Scientist: The target is a HEPN domain-containing protein.

Target sequence: MIEFEESVSTPESWFRQSWEMYEASKALYEVFSDREPIQSEHDNYRRVGAMKGAMLLLGLSAENALKGAFVFQSKPDLSKDRLDPKHFHKIAHDLSDVARKLDLDLTESQRDLLERLTIFVQWASKYQAPLRKSEHEKASGKMKLVYPSDYELVEDLISDLRNNSGFDETYGWPYKS

Starting minibinder: MEVELDLEFSPDGRLSVAIKITTSPEDEEDARELMASIAQTKTEYAKLNGLIIDFEGLEVVVN

Computed backbone of the complex, before any changes:
Amino acid sequence: MIEFEESVSTPESWFRQSWEMYEASKALYEVFSDREPIQSEHDNYRRVGAMKGAMLLLGLSAENALKGAFVFQSKPDLSKDRLDPKHFHKIAHDLSDVARKLDLDLTESQRDLLERLTIFVQWASKYQAPLRKSEHEKASGKMKLVYPSDYELVEDLISDLRNNSGFDETYGWPYKS
Amino acid sequence: MEVELDLEFSPDGRLSVAIKITTSPEDEEDARELMASIAQTKTEYAKLNGLIIDFEGLEVVVN
């Protein structure tokens, strides 16, 4: 049985969800990249939706890993029996900002990746267009997915963050510490 | 083999997709078959049923 405070304050739960979304994103990419011909209008919808879903889930995968690292470093105050959703909400939607707040030493490829994933999570994978013309123009040239390199970058990010968030390769996660 | 998908929404609500595949010489035939499958399938469907996605800038780069 997992209490609310234990769930949201335990880096393992965030990283587990990160890996789950990572694998789901890969599965959707495989649907998009199916070499069989499109045979119906709904087959086309399926493949386009899978591409957008893969982009969204890859971004959410990175977001959950960043949240896991944030929980580990910040050890949020749960004395009020709740987490401040506005604080996590704002942080969660700008992945570059979360990485900056964590003082991560990112390569240029990792910085570029997080910028692109932020666009996916915020609107581009969910909507045909943003609510504002300025967001559409700002996103031009940033709506890019590179397979498999972006997946390799996200996998490395998750692993590095996990290894710096209390995970031990010999003993696993340190519960009751 | 790397597949780069570069997406852009057009003003009329259509989605433009540029596809760049970068590969090694030993995988060139596979990369060109993948590109042809993606481009041919989407283009033929668009001709028959109306276009939702425009494919632009289809490129195979061999290193």
């Amino acid at each position: 049985m997992i209490e609310f405070e234990e769930s949201v304050s335990t880096p393992e739960s965030w990283f587990r969800q990160s890996w789950e979304m990572y694998e789901a994103s890969k599965a959707l990419y495989e649907v998009f990249s199916d070499r069989e011909p499109i045979q119906s209008e709904h087959d086309n919808y399926r493949r386009v939706g899978a591409m957008k879903g893969a982009m969204l889930l890859l971004g959410l995968s990175a977001e959950n890993a960043l949240k896991g690292a944030f929980v580990f470093q910040s050890k949020p105050d749960l004395s009020k029996d709740r987490l401040d959703p506005k604080h996590f909400h704002k942080i969660a939607h700008d992945l570059s900002d979360v990485a900056r707040k964590l003082d991560l030493d990112l390569t240029e490829s990792q910085r570029d990746l997080l910028e692109r994933l932020t666009i996916f999570v915020q609107w581009a994978s969910k909507y045909q267009a943003p609510l504002r013309k300025s967001e559409h123009e700002k996103a031009s040239g940033k709506m890019k997915l590179v397979y498999p390199s972006d997946y390799e970058l996200v996998e490395d990010l998750i692993s590095d963050l996990r290894n710096n968030s209390g995970f031990d390769e010999t003993y696993g996660w340190p519960y009751k510490s | 083999m790397e597949v780069e998908l570069d997406l852009e929404f057009s003003p009329d609500g259509r989605l433009s997709v540029a596809i760049k595949i970068t590969t090694s010489p030993e995988d060139e035939e596979d990369a060109r078959e993948l590109m042809a499958s993606i481009a041919q399938t989407k283009t033929e469907y668009a001709k028959l049923n109306g276009l939702i996605i425009d494919f632009e800038g289809l490129e195979v780069v061999v290193n």

Colleague: Every structure and outcome here is a computed prediction, with no binding measured.

Scientist: What do the binder edits E2->K and E4->R do together?

Colleague: Predicted affinity falls. On the binder's first strand, E2 hydrogen-bonds to target S149 and E4 forms a salt bridge with target K144. The variant has no reliable placement. Repulsion from K144 is plausible, but neither edit is isolated.

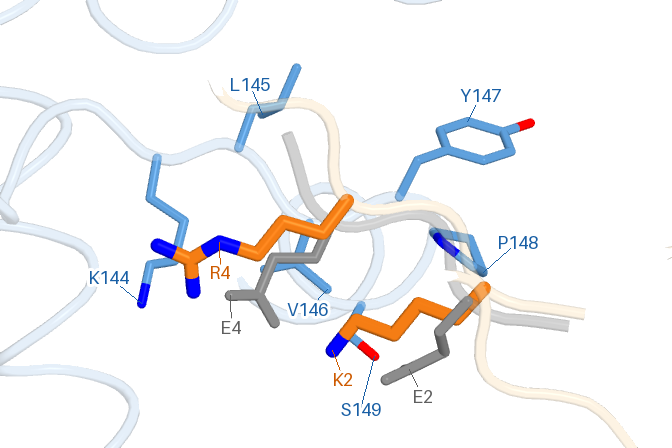
E2->K and E4->R on the earlier pose near target K144 and S149, with old side chains gray, new ones orange and target residues blue. In every panel, a dashed line is a polar contact in that particular model; some don't hold up in repeat predictions, and the text doesn't count them.

Scientist: And Y45->I, in the binder's helix?

Colleague: The modelled interface deteriorates. The tyrosine lies against target I38, S40, E41 and N44, hydrogen-bonding to E41's backbone. The variant's pose is uncertain, but isoleucine lacks the hydroxyl and probably the reach.

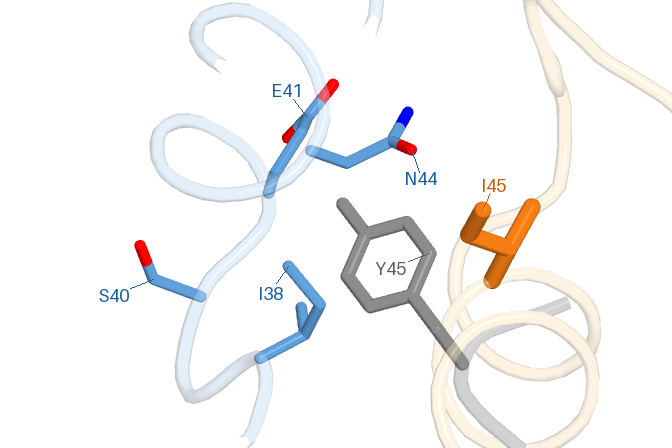
Y45->I with target I38, S40, E41 and N44.

Scientist: What about L5->R, on the first strand?

Colleague: Predicted affinity falls sharply. Leucine rests against target F32 and M51 while its backbone pairs with target L145. No dependable pose emerges; a long, positive side chain may suit this nonpolar patch poorly.

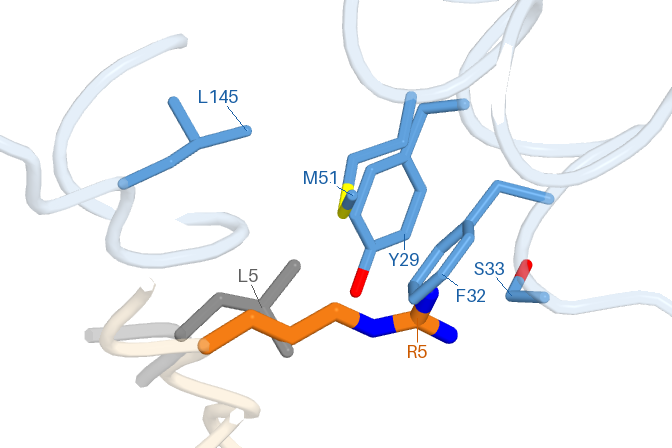
L5->R on the earlier pose, near target F32, M51 and L145.

Scientist: And the opposite charge, L5->E?

Colleague: Predicted affinity holds about level. The binder shifts: glutamate reaches target Y29 and forms a salt bridge with target R35, while binder L7 takes over F32 and the pairing with L145. That rearrangement seems to accommodate the charge. The starting design remains the running best.

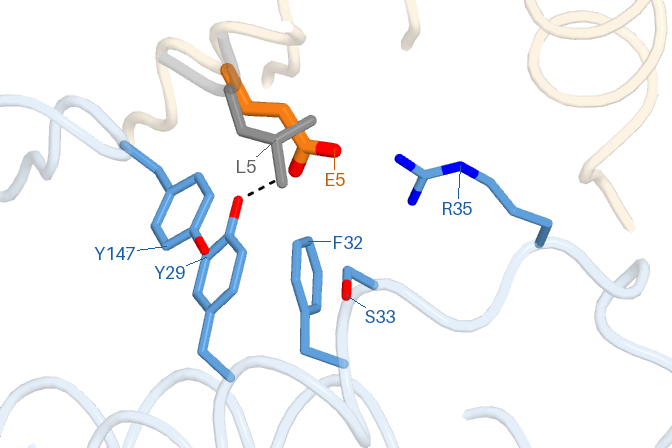
L5->E near target Y29, R35 and Y147, with the old binder laid onto the new pose.

Scientist: How does L34->W fare with I53->M?

Colleague: The predicted effect is neutral. In the helix, tryptophan keeps leucine's contact with target R35 and adds S33. On the third strand, methionine meets target V48 as isoleucine does. Gains and losses elsewhere may cancel, and neither edit is kept.

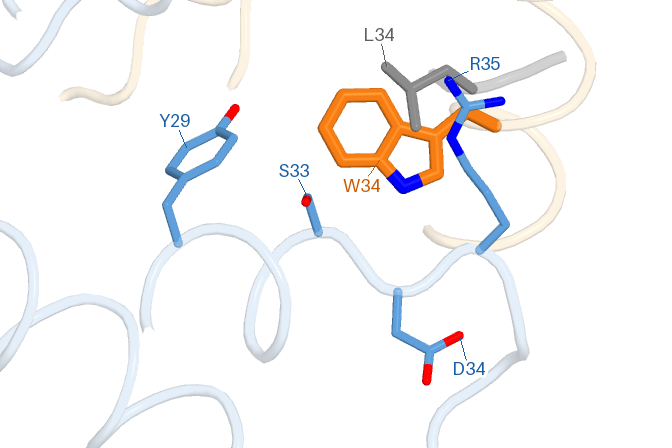
L34->W with target Y29, S33, D34 and R35.

Scientist: What happens with L5->A?

Colleague: It is expected to hurt. The model cannot place this variant with confidence. Alanine is presumably too short to cover target F32 and M51, and has no charge to form a compensating salt bridge.

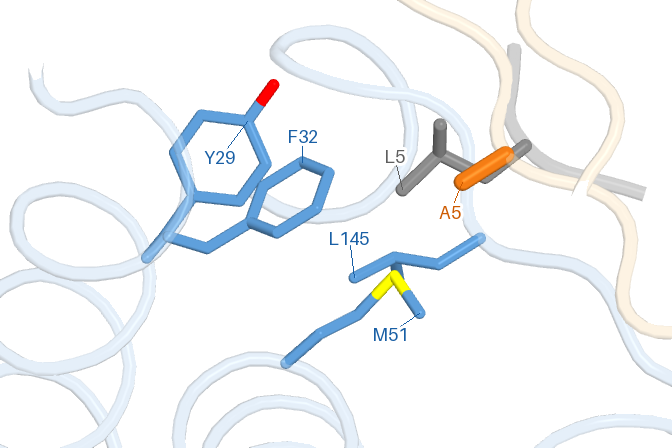
L5->A with target Y29, F32, M51 and L145.

Scientist: Take E4->D together with L7->K.

Colleague: The modelled interface deteriorates badly, leaving no trustworthy pose. Binder L7 normally nestles against target M55 and M143, an unpromising place for a charge. Aspartate also shortens the reach toward target K144, so either edit could contribute.

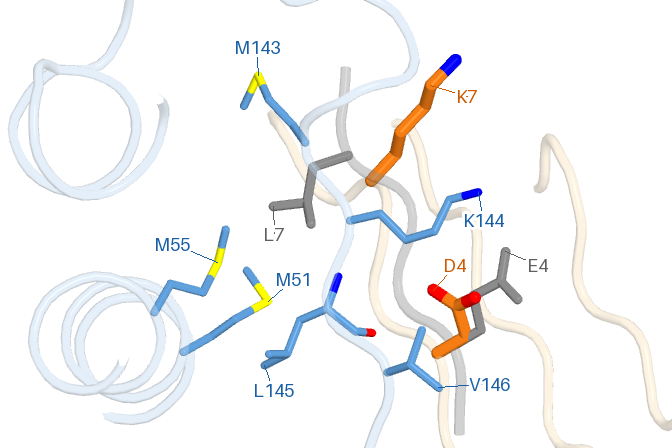
E4->D and L7->K on the earlier pose, near target M55, M143 and K144.

Scientist: And E2->D with L7->Q?

Colleague: The predicted effect is strongly negative, and the placement is unresolved. Aspartate might fall short of target S149, while glutamine brings a polar amide to the methionines. Their shares cannot be separated.

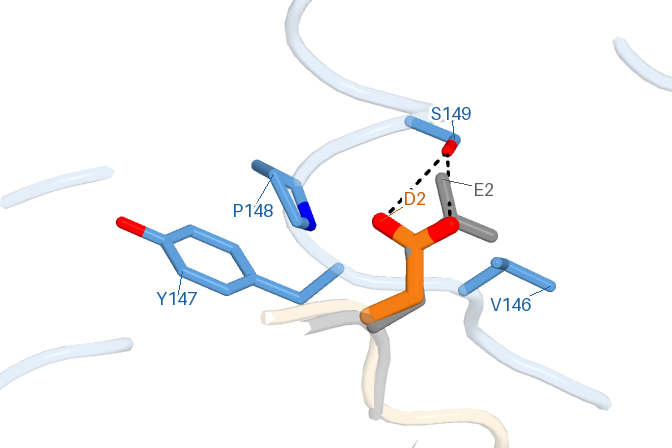
E2->D with target V146, Y147, P148 and S149.

Scientist: What comes of V3->F and L5->M?

Colleague: Predicted affinity hardly moves. Both positions keep their backbone bonds, to target Y147 and L145 respectively, which need no particular side chain. The pose shifts, with methionine touching target Y29 and L145 instead of F32 and M51. The running best stands.

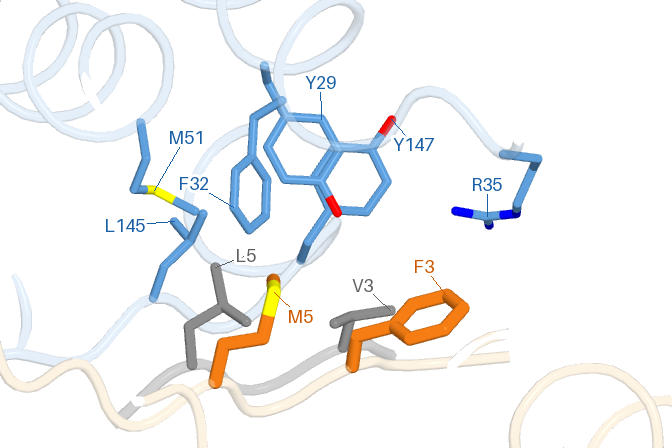
V3->F and L5->M near target Y29, F32, L145 and Y147.

Scientist: How about E2->R with L5->F?

Colleague: The pair is expected to hurt. Arginine could disrupt the bond to target S149, or the rigid ring could crowd target F32 and M51. Without a credible pose, both remain guesses.

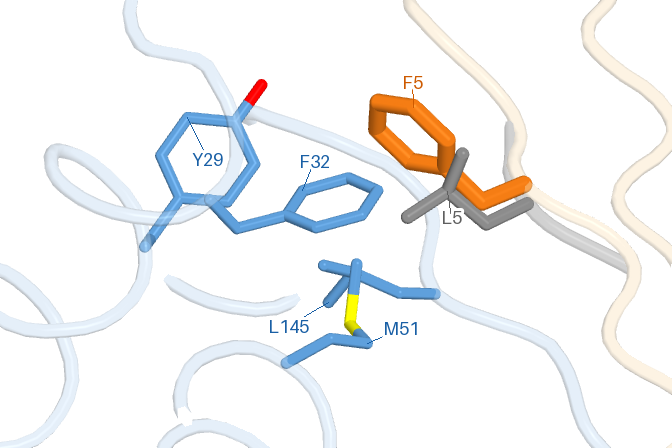
L5->F with target Y29, F32, M51 and L145.

Scientist: And L7->M with S37->T?

Colleague: Predicted affinity drops, and the binder's position is uncertain. Methionine keeps the nonpolar character beside target M55 and M143, and threonine keeps the hydroxyl that helix residue S37 offers to target R35's backbone. The original contacts don't explain this loss.

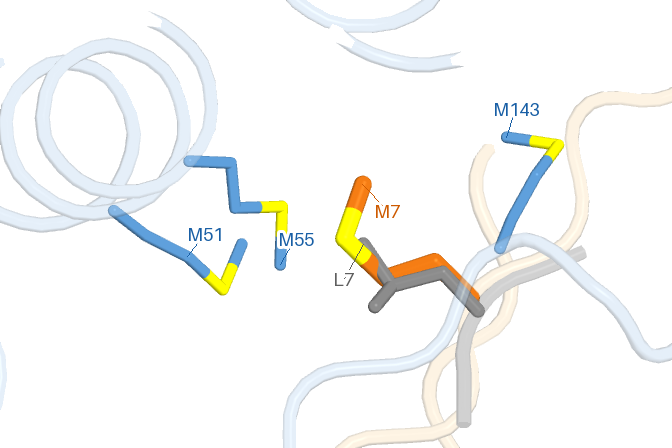
L7->M with target M51, M55 and M143.

Scientist: What do E2->L and D30->H give?

Colleague: A negative predicted effect, with no settled pose. Leucine cannot make the side-chain hydrogen bond to target S149, and histidine removes the helix charge that pairs with target R35. Either loss may matter.

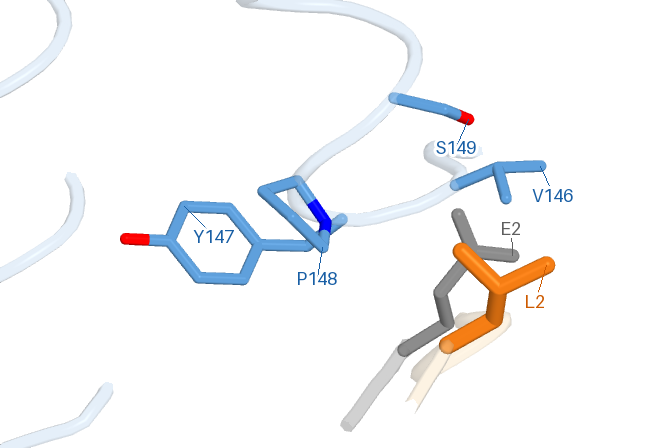
E2->L with target V146, Y147, P148 and S149.

Scientist: What about E4->L alone?

Colleague: Predicted affinity rises. The salt bridge and the contact with target V146 go, but leucine still lies against target K144, probably along its hydrocarbon stem. Binder D6 also meets K144, and binder L5 gains target M55, although a few hydrogen bonds disappear elsewhere. Nonpolar contact seems to serve better here than the charge pair. This becomes the running best.

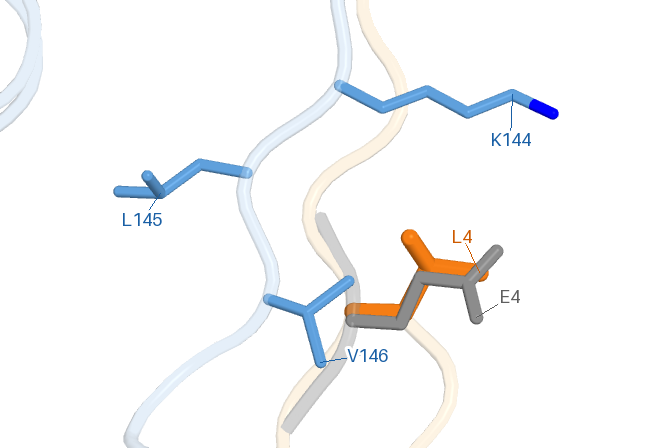
E4->L with target K144, L145 and V146.

Scientist: On that background, what of L7->W and F9->S?

Colleague: The modelled interface deteriorates, and no pose is convincing. Serine gives up the ring that contacts target W123, Q128 and M143, while tryptophan may be too bulky beside the target's methionines. This trial cannot distinguish the two.

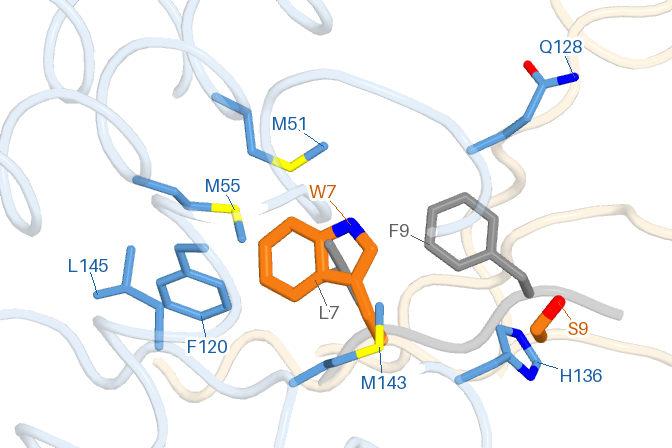
L7->W and F9->S near target M55, Q128, H136 and M143.

Scientist: And E33->R with K42->M, both in the helix?

Colleague: Predicted affinity climbs substantially. Glutamate only grazes target R35, whereas arginine lies against it despite their like charges. Lysine has no consistent partner in the running best, whereas methionine reaches target M51, a nonpolar match. The pose shifts: binder L4 gains target V146 and binder F9 regains a backbone bond to target H136, while L5 and L7 leave target M55. Neither edit can take sole credit, and both join the running best.

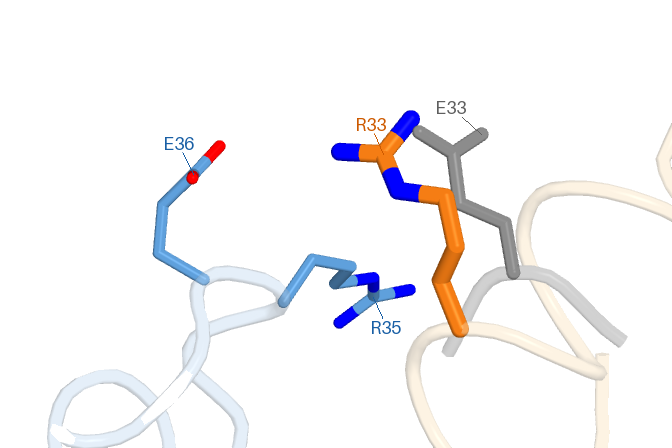
E33->R with target R35 and E36.

Scientist: What does R33->W do from there?

Colleague: The modelled interface is essentially unchanged. Tryptophan leans on target R35 just as arginine does, suggesting that a broad contact surface suffices without a positive charge. Arginine stays.

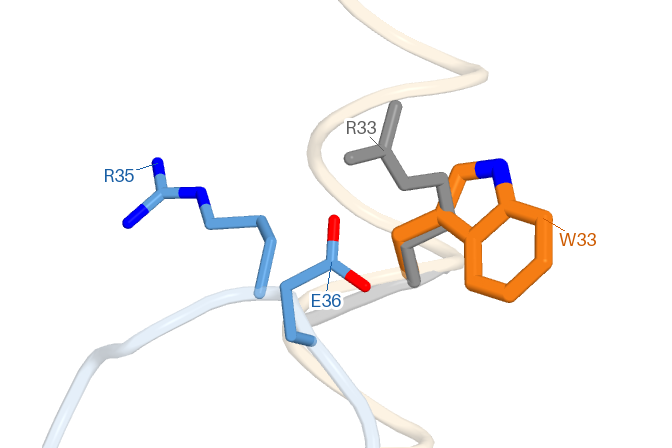
R33->W with target R35 and E36.

Scientist: And L5->V?

Colleague: It is expected to make little difference. Valine preserves the contact with target F32 and the backbone pairing with target L145, so it appears large enough in this pose. Leucine is retained.

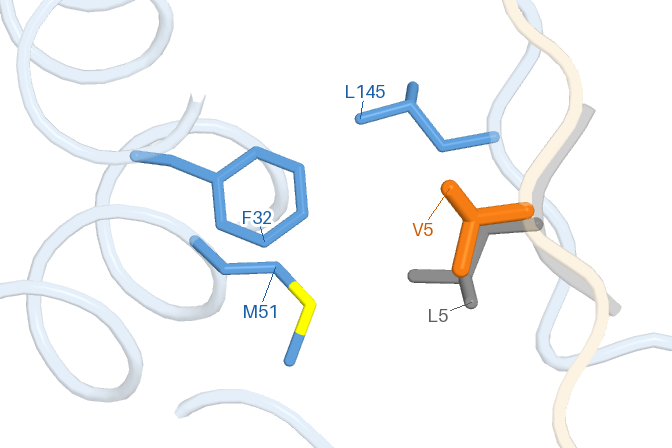
L5->V with target F32, M51 and L145.

Scientist: Which design is best overall?

Colleague: The one carrying E4->L, E33->R and K42->M. Its interface is confidently modelled, and its predicted affinity is far above the starting design's.

Final sequence: MEVLLDLEFSPDGRLSVAIKITTSPEDEEDARRLMASIAQTMTEYAKLNGLIIDFEGLEVVVN

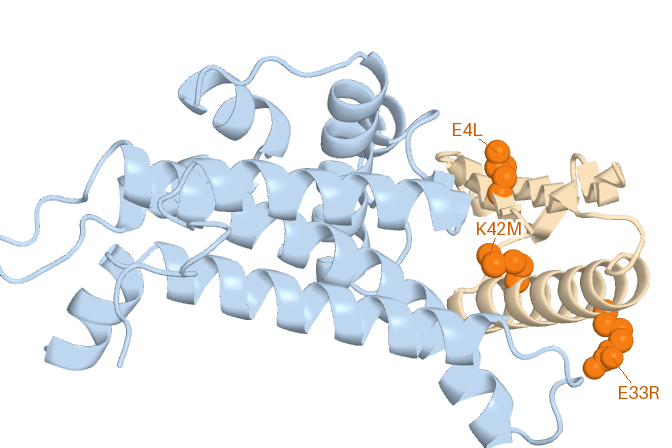
The final complex, with the target pale blue, the binder pale orange and side chains that differ from the start as orange spheres.

Scientist: So what does this target want from a binder?

Colleague: The predictions favor a strand whose positions 3, 5 and 7 pair through the backbone with target Y147, L145 and M143. They favor leucine at binder position 4 against target K144 and V146, and a medium-sized nonpolar residue at 5 against target F32. Binder E2, L7 and F9 look worth keeping, for target S149, M143 and W123 respectively, though they change only in paired edits.

On the helix, the best model surrounds target R35 with binder D30, L34 and a large residue at 33, either arginine or tryptophan. Binder M42 meets target M51, and binder Y45, in its final placement, covers target V48, M51 and W123.

The predictions argue against arginine or alanine at binder position 5, isoleucine at 45 and, less certainly, polar or charged side chains at 7. Glutamate at 5 is tolerated, but with a shifted strand and no predicted gain.